Side-chain substitutions in a minibinder against a bacterial tetratricopeptide repeat protein

A methionine, with tyrosines and an isoleucine for company, sat in a hydrophobic patch on the helices of the target, a bacterial tetratricopeptide repeat protein. Charged and polar residues made up much of the surrounding site.

The target sequence, which may be one domain of the protein, was: MPNGSRKNLDKKIKDCRQLVSSKKVISCLEALFLSTNDGLVAYELGHEFEKIGKTRDAVEYYERAETLFKQPIYKNMARAAINNLAIETLLAAKKKKGRR

The starting design, a minibinder of 78 residues, was: MGRLSMLELMEIVEEIGEALDELPDPSDEEIMEVVEEVLEKHGLEDPNQAQVLRRNFKDIVKSYRADRKGELEEEEDN

Predicted starting complex, target first:
């Protein structure tokens, strides 16, 4: 059933994203991901977690998205997001050590 | 900021693909012109997302040309 139409999935994602808080947006998208297992929804979850600073959760969802996407362009977008977050994590760790 | 969601990125990719489908065997320059036109139309400002799009369309075309040439004839020095 949910694997029939990309237009329907796009609408459901947009409906989730219109919710008023990041917590509600994430809960809505998590339920959608459980029912669809779609790389698009996984990427949107990674994006939402990144926006609220939850880097580990963001990376996990971006990795799921990279695996689930079939086209290289979308896999590469997910990988780029992962790489950016890895660099930010390394810089934050260096900053903590450098404070001494 | 200028960072697009995946829905918006997918729209850009589809629009680029449709424009390239109208071009028979586009050159790298023609591909990049289409890519930049669509990026500008959608207002993509995030340099990382823009770079991924630019690189992927160049790499896909380059890979296709190399495979086709290798399939038809030996091209290493002739």
């Amino acid at each position: 059933m949910p694997n029939g139409s990309r237009k329907n999935l796009d609408k459901k994602i947009k409906d989730c994203r219109q919710l008023v808080s990041s917590k509600k947006v994430i809960s809505c998208l998590e339920a959608l991901f459980l029912s669809t297992n779609d790389g698009l929804v996984a990427y949107e979850l990674g994006h939402e977690f990144e926006k609220i600073g939850k880097t580990r959760d963001a990376v996990e969802y971006y990795e799921r998205a990279e695996t689930l996407f079939k086209q290289p362009i979308y896999k590469n977008m997910a990988r780029a997001a992962i790489n950016n977050l890895a660099i930010e994590t390394l810089l934050a760790a260096k900053k903590k050590k450098g404070r001494r | 900021m200028g960072r697009l969601s995946m829905l918006e990125l997918m729209e850009i990719v589809e629009e680029i693909g449709e424009a390239l489908d109208e071009l028979p065997d586009p050159s790298d320059e023609e591909i990049m012109e289409v890519v930049e036109e669509v990026l500008e139309k959608h207002g993509l400002e995030d340099p990382n997302q823009a770079q991924v799009l630019r690189r992927n369309f160049k790499d896909i075309v380059k890979s296709y040309r190399a495979d086709r040439k290798g399939e038809l004839e030996e091209e290493e020095d002739n």

All structures and outcomes here were computed rather than measured, with each effect judged by comparing predicted interfaces. Every variant was made from the baseline, meaning the best design up to that point, and compared with it. The starting design could not be placed on the target with confidence.

The first variant, E11Q+L53R, ranked lower than the starting design. It removed a negative charge from binder helix 1 and replaced a leucine in helix 3 with a long, positive side chain. Neither design had a reliable pose, so contacts could not explain the result.

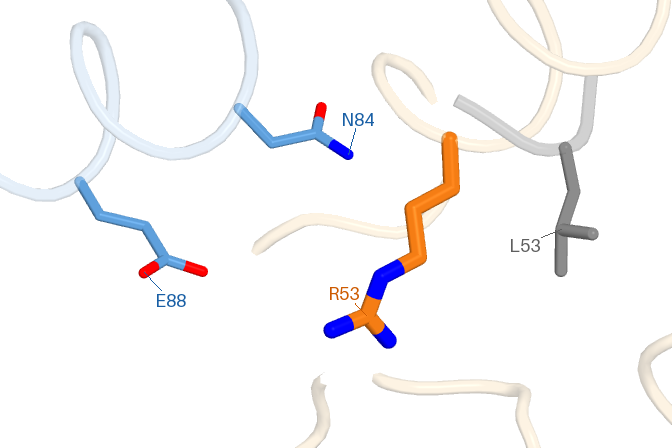
Binder substitution L53R near target N84 and E88, with the old binder laid onto the new pose; in the close-ups the old side chain is gray, the new one orange and the target's residues blue. Each close-up shows one of several predicted models, with close polar atoms joined by dashes; a bond that most other predictions lack is treated as absent in the text.

L7R, in binder helix 1, scored below the baseline. Trading leucine for arginine may have cost a useful hydrophobic side chain, but the binder's placement remained too uncertain to say what it touched.

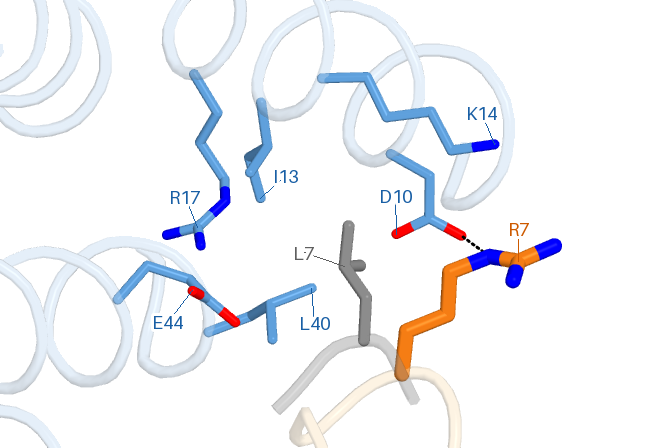
Binder substitution L7R with target D10, I13, K14, R17, L40 and E44.

R3A+N56I was a poorer predicted binder than the starting design. Both substitutions made polar loop residues nonpolar. With no dependable pose, neither could be tied to a lost contact, and the starting design remained the baseline.

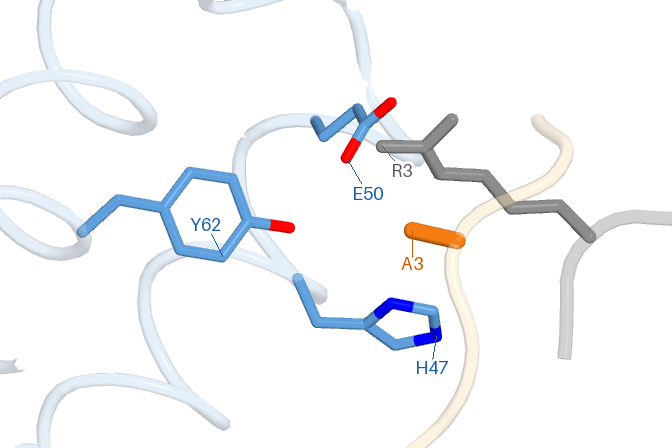
Binder substitution R3A near target H47, E50 and Y62, with the old binder laid onto the new pose.

A66V, in binder helix 4, was predicted to strengthen binding and became the baseline. The binder now had a credible pose, in which V66 just brushed target Q71. Valine offers more nonpolar surface than alanine, but so light a contact hardly explained the gain by itself.

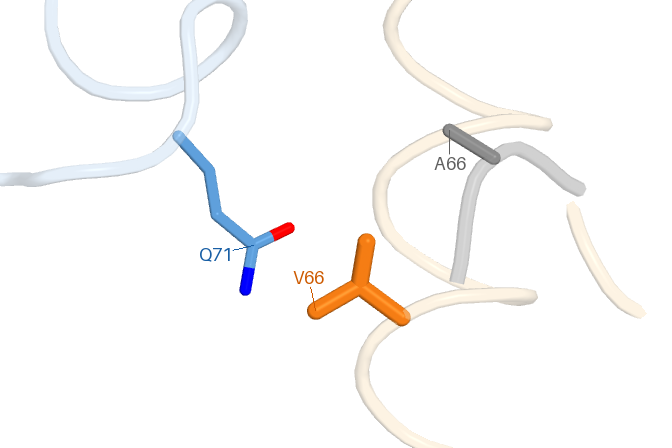
Binder substitution A66V beside target Q71, with the old binder laid onto the new pose.

D46N+S63A scored far above the baseline, and both substitutions were carried forward. Binder loop position 46 had no consistent target contact before or after. In helix 4, S63 had hydrogen bonded to target Q71, whereas A63 packed against it. Elsewhere, binder D67 lost its own hydrogen bond to Q71, and binder R3 came to rest on target H47. Alanine favors helices and is easier to bury than serine, which may have outweighed the lost hydrogen bonds, although the two substitutions were not tested separately.

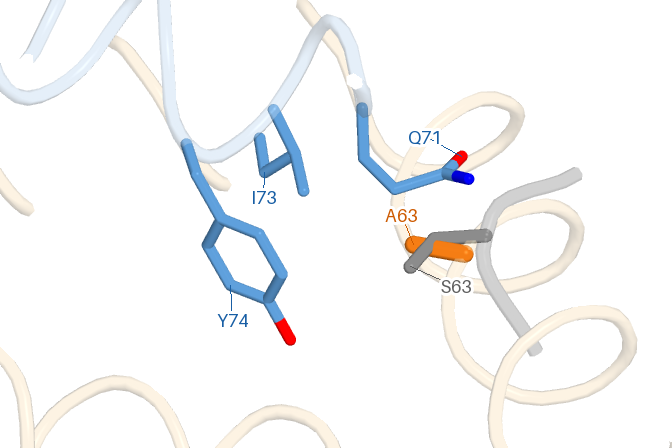
Binder substitution S63A with target Q71, I73 and Y74.

With A63K+E75K, both in binder helix 4, predicted binding was greatly reduced. The baseline's A63 had lain against target Q71 and its E75 had no regular partner, but the variant could no longer be placed reliably. A long, charged lysine may not have fitted where a methyl group had sat, though the charge reversal at position 75 could also have contributed.

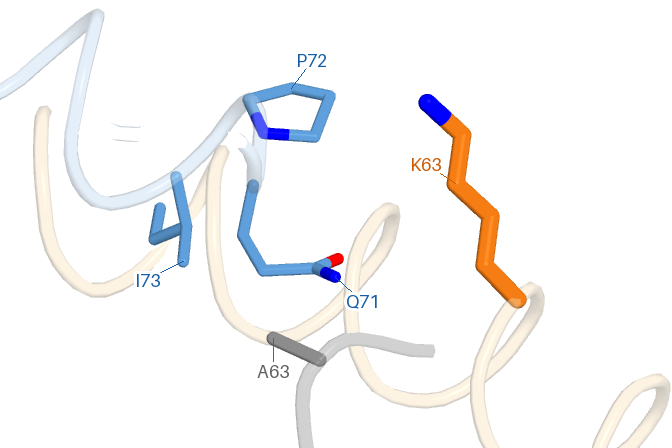
Binder substitution A63K near target Q71, P72 and I73, with the variant laid onto the earlier design's pose.

L4S+V66A ranked lower and was dropped. Binder loop position 4 only grazed target Y43 and H47, whether leucine or serine. V66 had by now settled against target Q71, and the return to alanine left just a faint contact. This agreed with the earlier gain from A66V, without ruling out a cost from L4S.

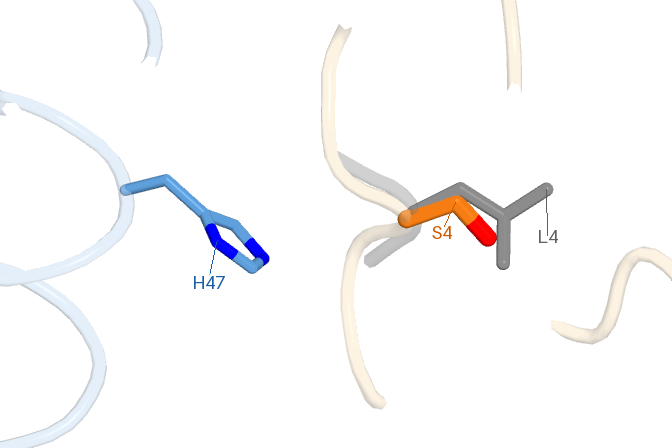
Binder substitution L4S beside target H47.

D67L+G70E, in binder helix 4, improved predicted binding and gave the new baseline. D67 had lightly touched target Y74, L67 lightly touched target R6, and position 70 made no lasting contact in either form. The contacts did not account for the gain. Leucine and glutamate form helices more readily than aspartate and glycine, so a steadier helix was one possible reason.

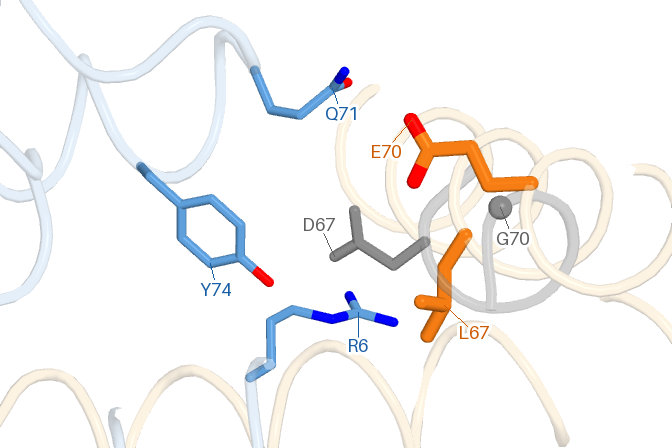
Binder substitutions D67L+G70E with target R6, Q71 and Y74.

M1S+L4K+N48A+Q49E was a better predicted binder, and all four substitutions were kept. Binder position 1 still had no steady partner, and position 4 still skimmed target Y43 and H47. In helix 3, N48 had hydrogen bonded to target N84, while A48 only grazed that residue and target A80. E49 packed against target M77 as Q49 had, in keeping with their similar shape.

Meanwhile, binder R3 gained a hydrogen bond to target N84 and stopped packing against target H47. Binder S5 lost a hydrogen bond to target R17, and binder M10 lost its packing with target F69. Shortening residue 48 may have freed N84 for the arginine, but no single substitution could be credited.

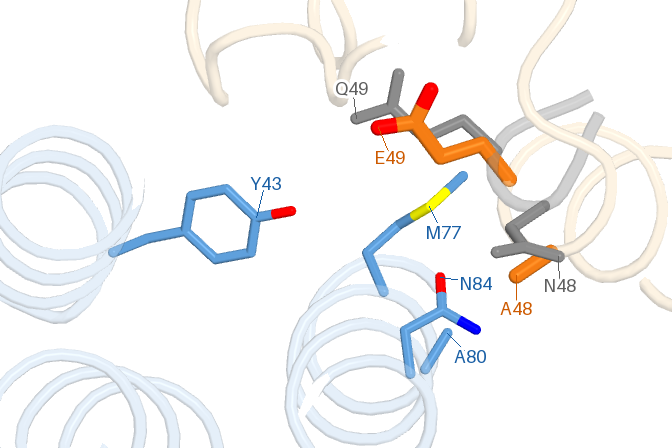
Binder substitutions N48A+Q49E with target Y43, M77, A80 and N84.

E49D+K62M+A63N+E74L scored far below the baseline. Binder D49, one methylene shorter than glutamate, no longer held against target M77. N63 only brushed target Q71 and Y74, where A63 had packed against both. M62 lost the lysine's slight contact with Q71, and binder position 74 stayed unengaged. Binder A48, V52 and N56 gained contacts with target N84, A80 and N76, respectively, but binder R3 lost its hydrogen bond to N84. Poorer packing at positions 49 and 63 was a plausible cause.

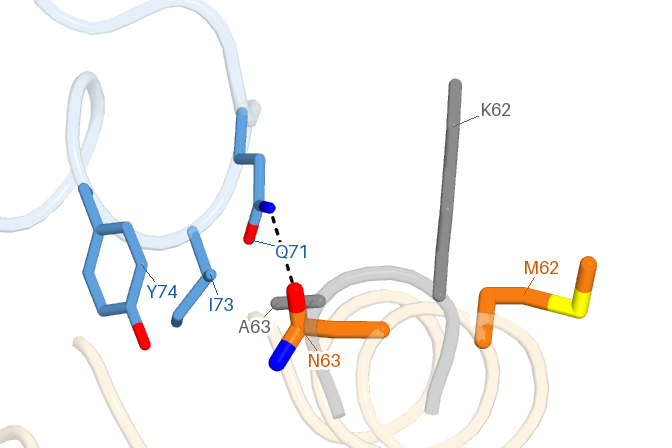
Binder substitutions K62M+A63N with target Q71, I73 and Y74.

E49D+N56D was predicted to weaken binding sharply. In a binder loop, D56 packed against target I73 and hydrogen bonded to target N76, both of which N56 had scarcely reached, and binder M10 regained target F69. However, D49 again lost target M77, and the bond from binder R3 to target N84 again disappeared. Binder V13 and A63 also lost packing with target I73 and Q71, respectively. The recurring losses suggested that length mattered at position 49, although E49D was never tried alone.

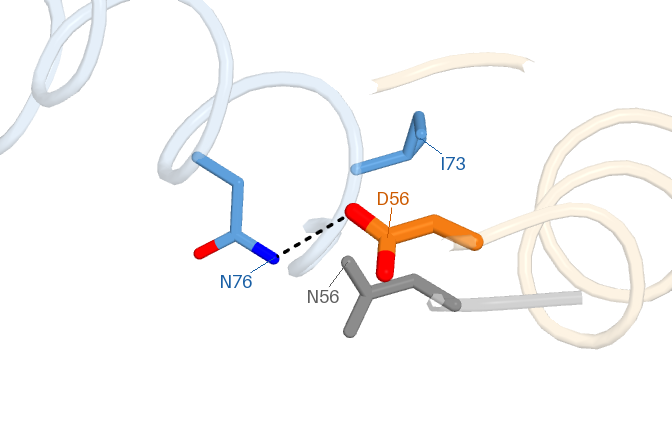
Binder substitution N56D with target I73 and N76.

V13L, in binder helix 1, ranked lower than the baseline. Leucine lay against target I73 and Y74 just as valine had. Binder S5 gained packing with target H47, but the salt bridge from binder E14 to target R6 was lost, as was the packing of binder A63 against target Q71. The larger side chain may have nudged the binder enough to disturb other contacts.

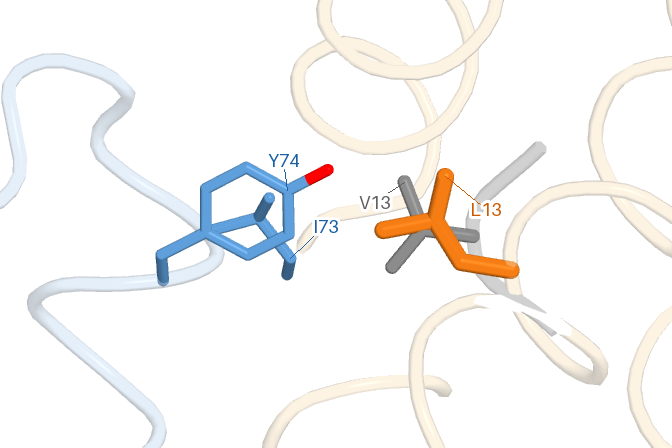
Binder substitution V13L with target I73 and Y74.

M6F+L9F, also in helix 1, was a much poorer predicted binder. Binder M6 had nestled among target L40, Y43, F69, Y74 and M77. F6 kept most of these and the backbone hydrogen bond to target E44, but packed against E44 and no longer M77. F9 added target Y74 to the M77 contact that L9 had made. Binder R3 and S5 gained packing with target H47, and binder N56 with target I73, yet binder M10 lost target L40 and binder V13 lost target I73 and Y74. The rigid rings probably crowded a patch that aliphatic side chains had shared more comfortably.

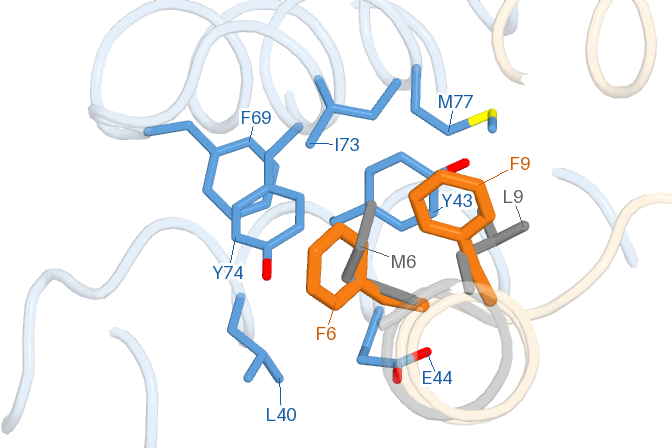
Binder substitutions M6F+L9F with target L40, Y43, E44, F69, I73, Y74 and M77.

R3L, in the binder's N-terminal loop, greatly reduced predicted binding. The arginine had formed a salt bridge with target E50, a hydrogen bond to target N84 and a backbone hydrogen bond to target H47, while lying along target A81 and N84. Leucine made only a packing contact with target M77. Binder L9 and L53 picked up target Y74 and I73, respectively, but binder V13 lost both, and binder E14 lost its salt bridge to target R6. As a lone substitution, this was good evidence that arginine's reach and polar tip suited this part of the site.

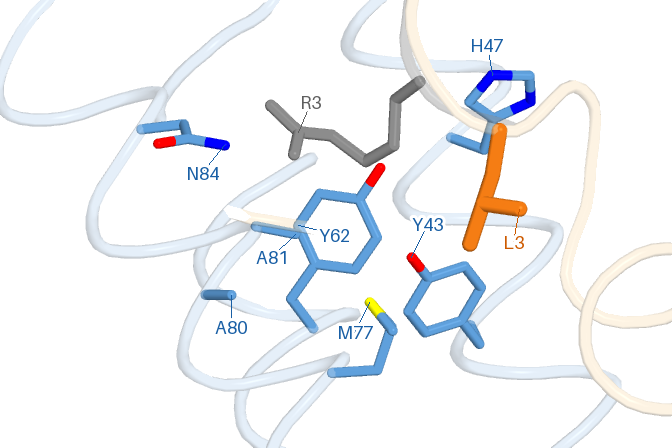
Binder substitution R3L with target Y43, H47, Y62, M77, A80, A81 and N84.

S5N+I60K+V66I+E74K ranked far lower. Binder loop residue N5 packed against target R17, E44 and H47, which serine had only skimmed, and binder R3 and N56 gained packing with target H47 and I73, respectively. In helix 4, however, K60 lost the isoleucine's contact with I73, I66 lost a faint one with target Q71, and position 74 still had no partner. Binder M6, D59 and A63 also came away from target M77, P72 and Q71, respectively. Putting a charge at hydrophobic position 60 was a likely contributor, though it was not isolated.

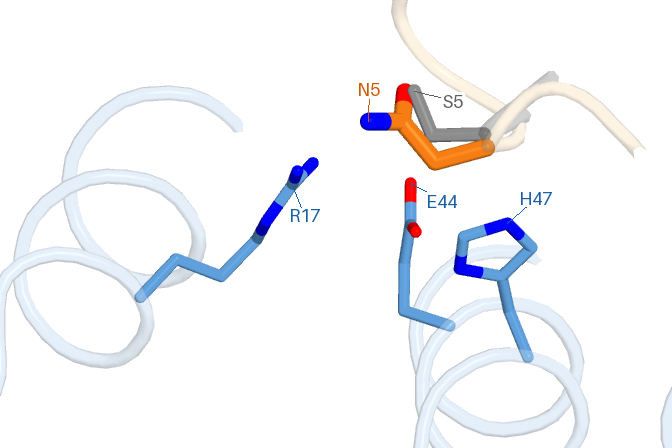
Binder substitution S5N with target R17, E44 and H47.

K4W+M6H+E74Q+D77L scored far below the baseline. The variant had no trustworthy pose, leaving only the old contacts to reason from. Binder K4 had been marginal to the interface, and binder E74 and D77 had no consistent contacts, whereas M6 had filled the hydrophobic patch. A polar histidine there was the natural suspect, although the other substitutions could have shared the blame.

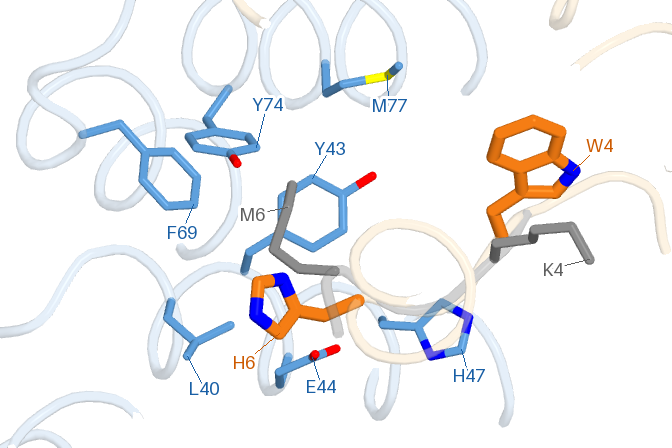
Binder substitutions K4W+M6H near target L40, Y43, E44, H47, F69, Y74 and M77, with the variant laid onto the earlier design's pose.

A48T+E74Q left predicted binding essentially unchanged, and the baseline stayed. Binder T48 packed against target A80 and N84 and hydrogen bonded to N84, where alanine had hardly made contact. Binder Q74 grazed target N3, and binder M10 gained target F69, but binder M6 and V52 lost packing with target M77 and N76, respectively. The gains and losses may have cancelled.

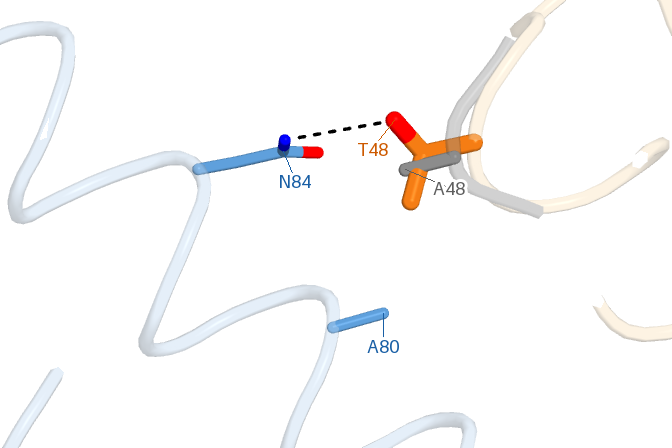
Binder substitution A48T with target A80 and N84.

E74D ranked about level with the baseline and was not adopted. Binder D74, near the end of helix 4, hydrogen bonded to the backbone of target G4, whereas glutamate had no regular contact. A hydrogen bond at the edge of an interface competes with water, which may be why this one added little.

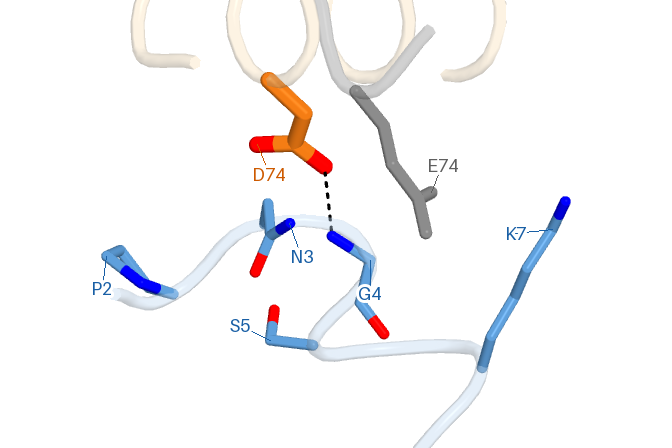
Binder substitution E74D with target P2, N3, G4, S5 and K7.

The best design overall carried M1S+L4K+D46N+N48A+Q49E+S63A+A66V+D67L+G70E. It ranked far higher than the starting design, and its interface was predicted with confidence.

Its sequence was: SGRKSMLELMEIVEEIGEALDELPDPSDEEIMEVVEEVLEKHGLENPAEAQVLRRNFKDIVKAYRVLRKEELEEEEDN

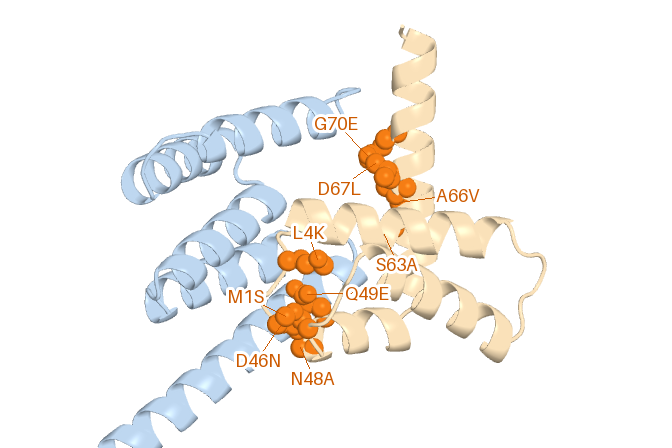
The whole final complex, with the target pale blue, the binder pale orange and the side chains that differ from the start shown as orange spheres.

Taken together, the predictions favored a binder that covered the target's hydrophobic patch with aliphatic side chains from helix 1. Binder M6 lay among target L40, Y43, F69, Y74 and M77, supported by binder L9, M10 and V13, while binder L7 lay against target D10, I13, K14 and L40. From helix 3, binder E49, V52 and L53 gathered around target M77, which glutamine at position 49 also reached. In helix 4, binder D59, a hydrophobic I60 and a small A63 covered target Q71 through Y74, and valine was preferred to alanine at position 66. Charged partners completed the interface: binder R3 for target E50 and N84, and binder E14 for target R6.

The clearest things to avoid, each shown by a single substitution, were leucine at binder position 3 or 13 and, in the starting design, arginine at 7. Less certainly, because they came with other changes, the predictions disfavored rings at 6 and 9, a short aspartate at 49, positive charges at 53 and 60, and anything larger than alanine at 63. They favored preserving the hydrophobic packing and the arginine's polar contacts over adding hydrogen bonds around the edge.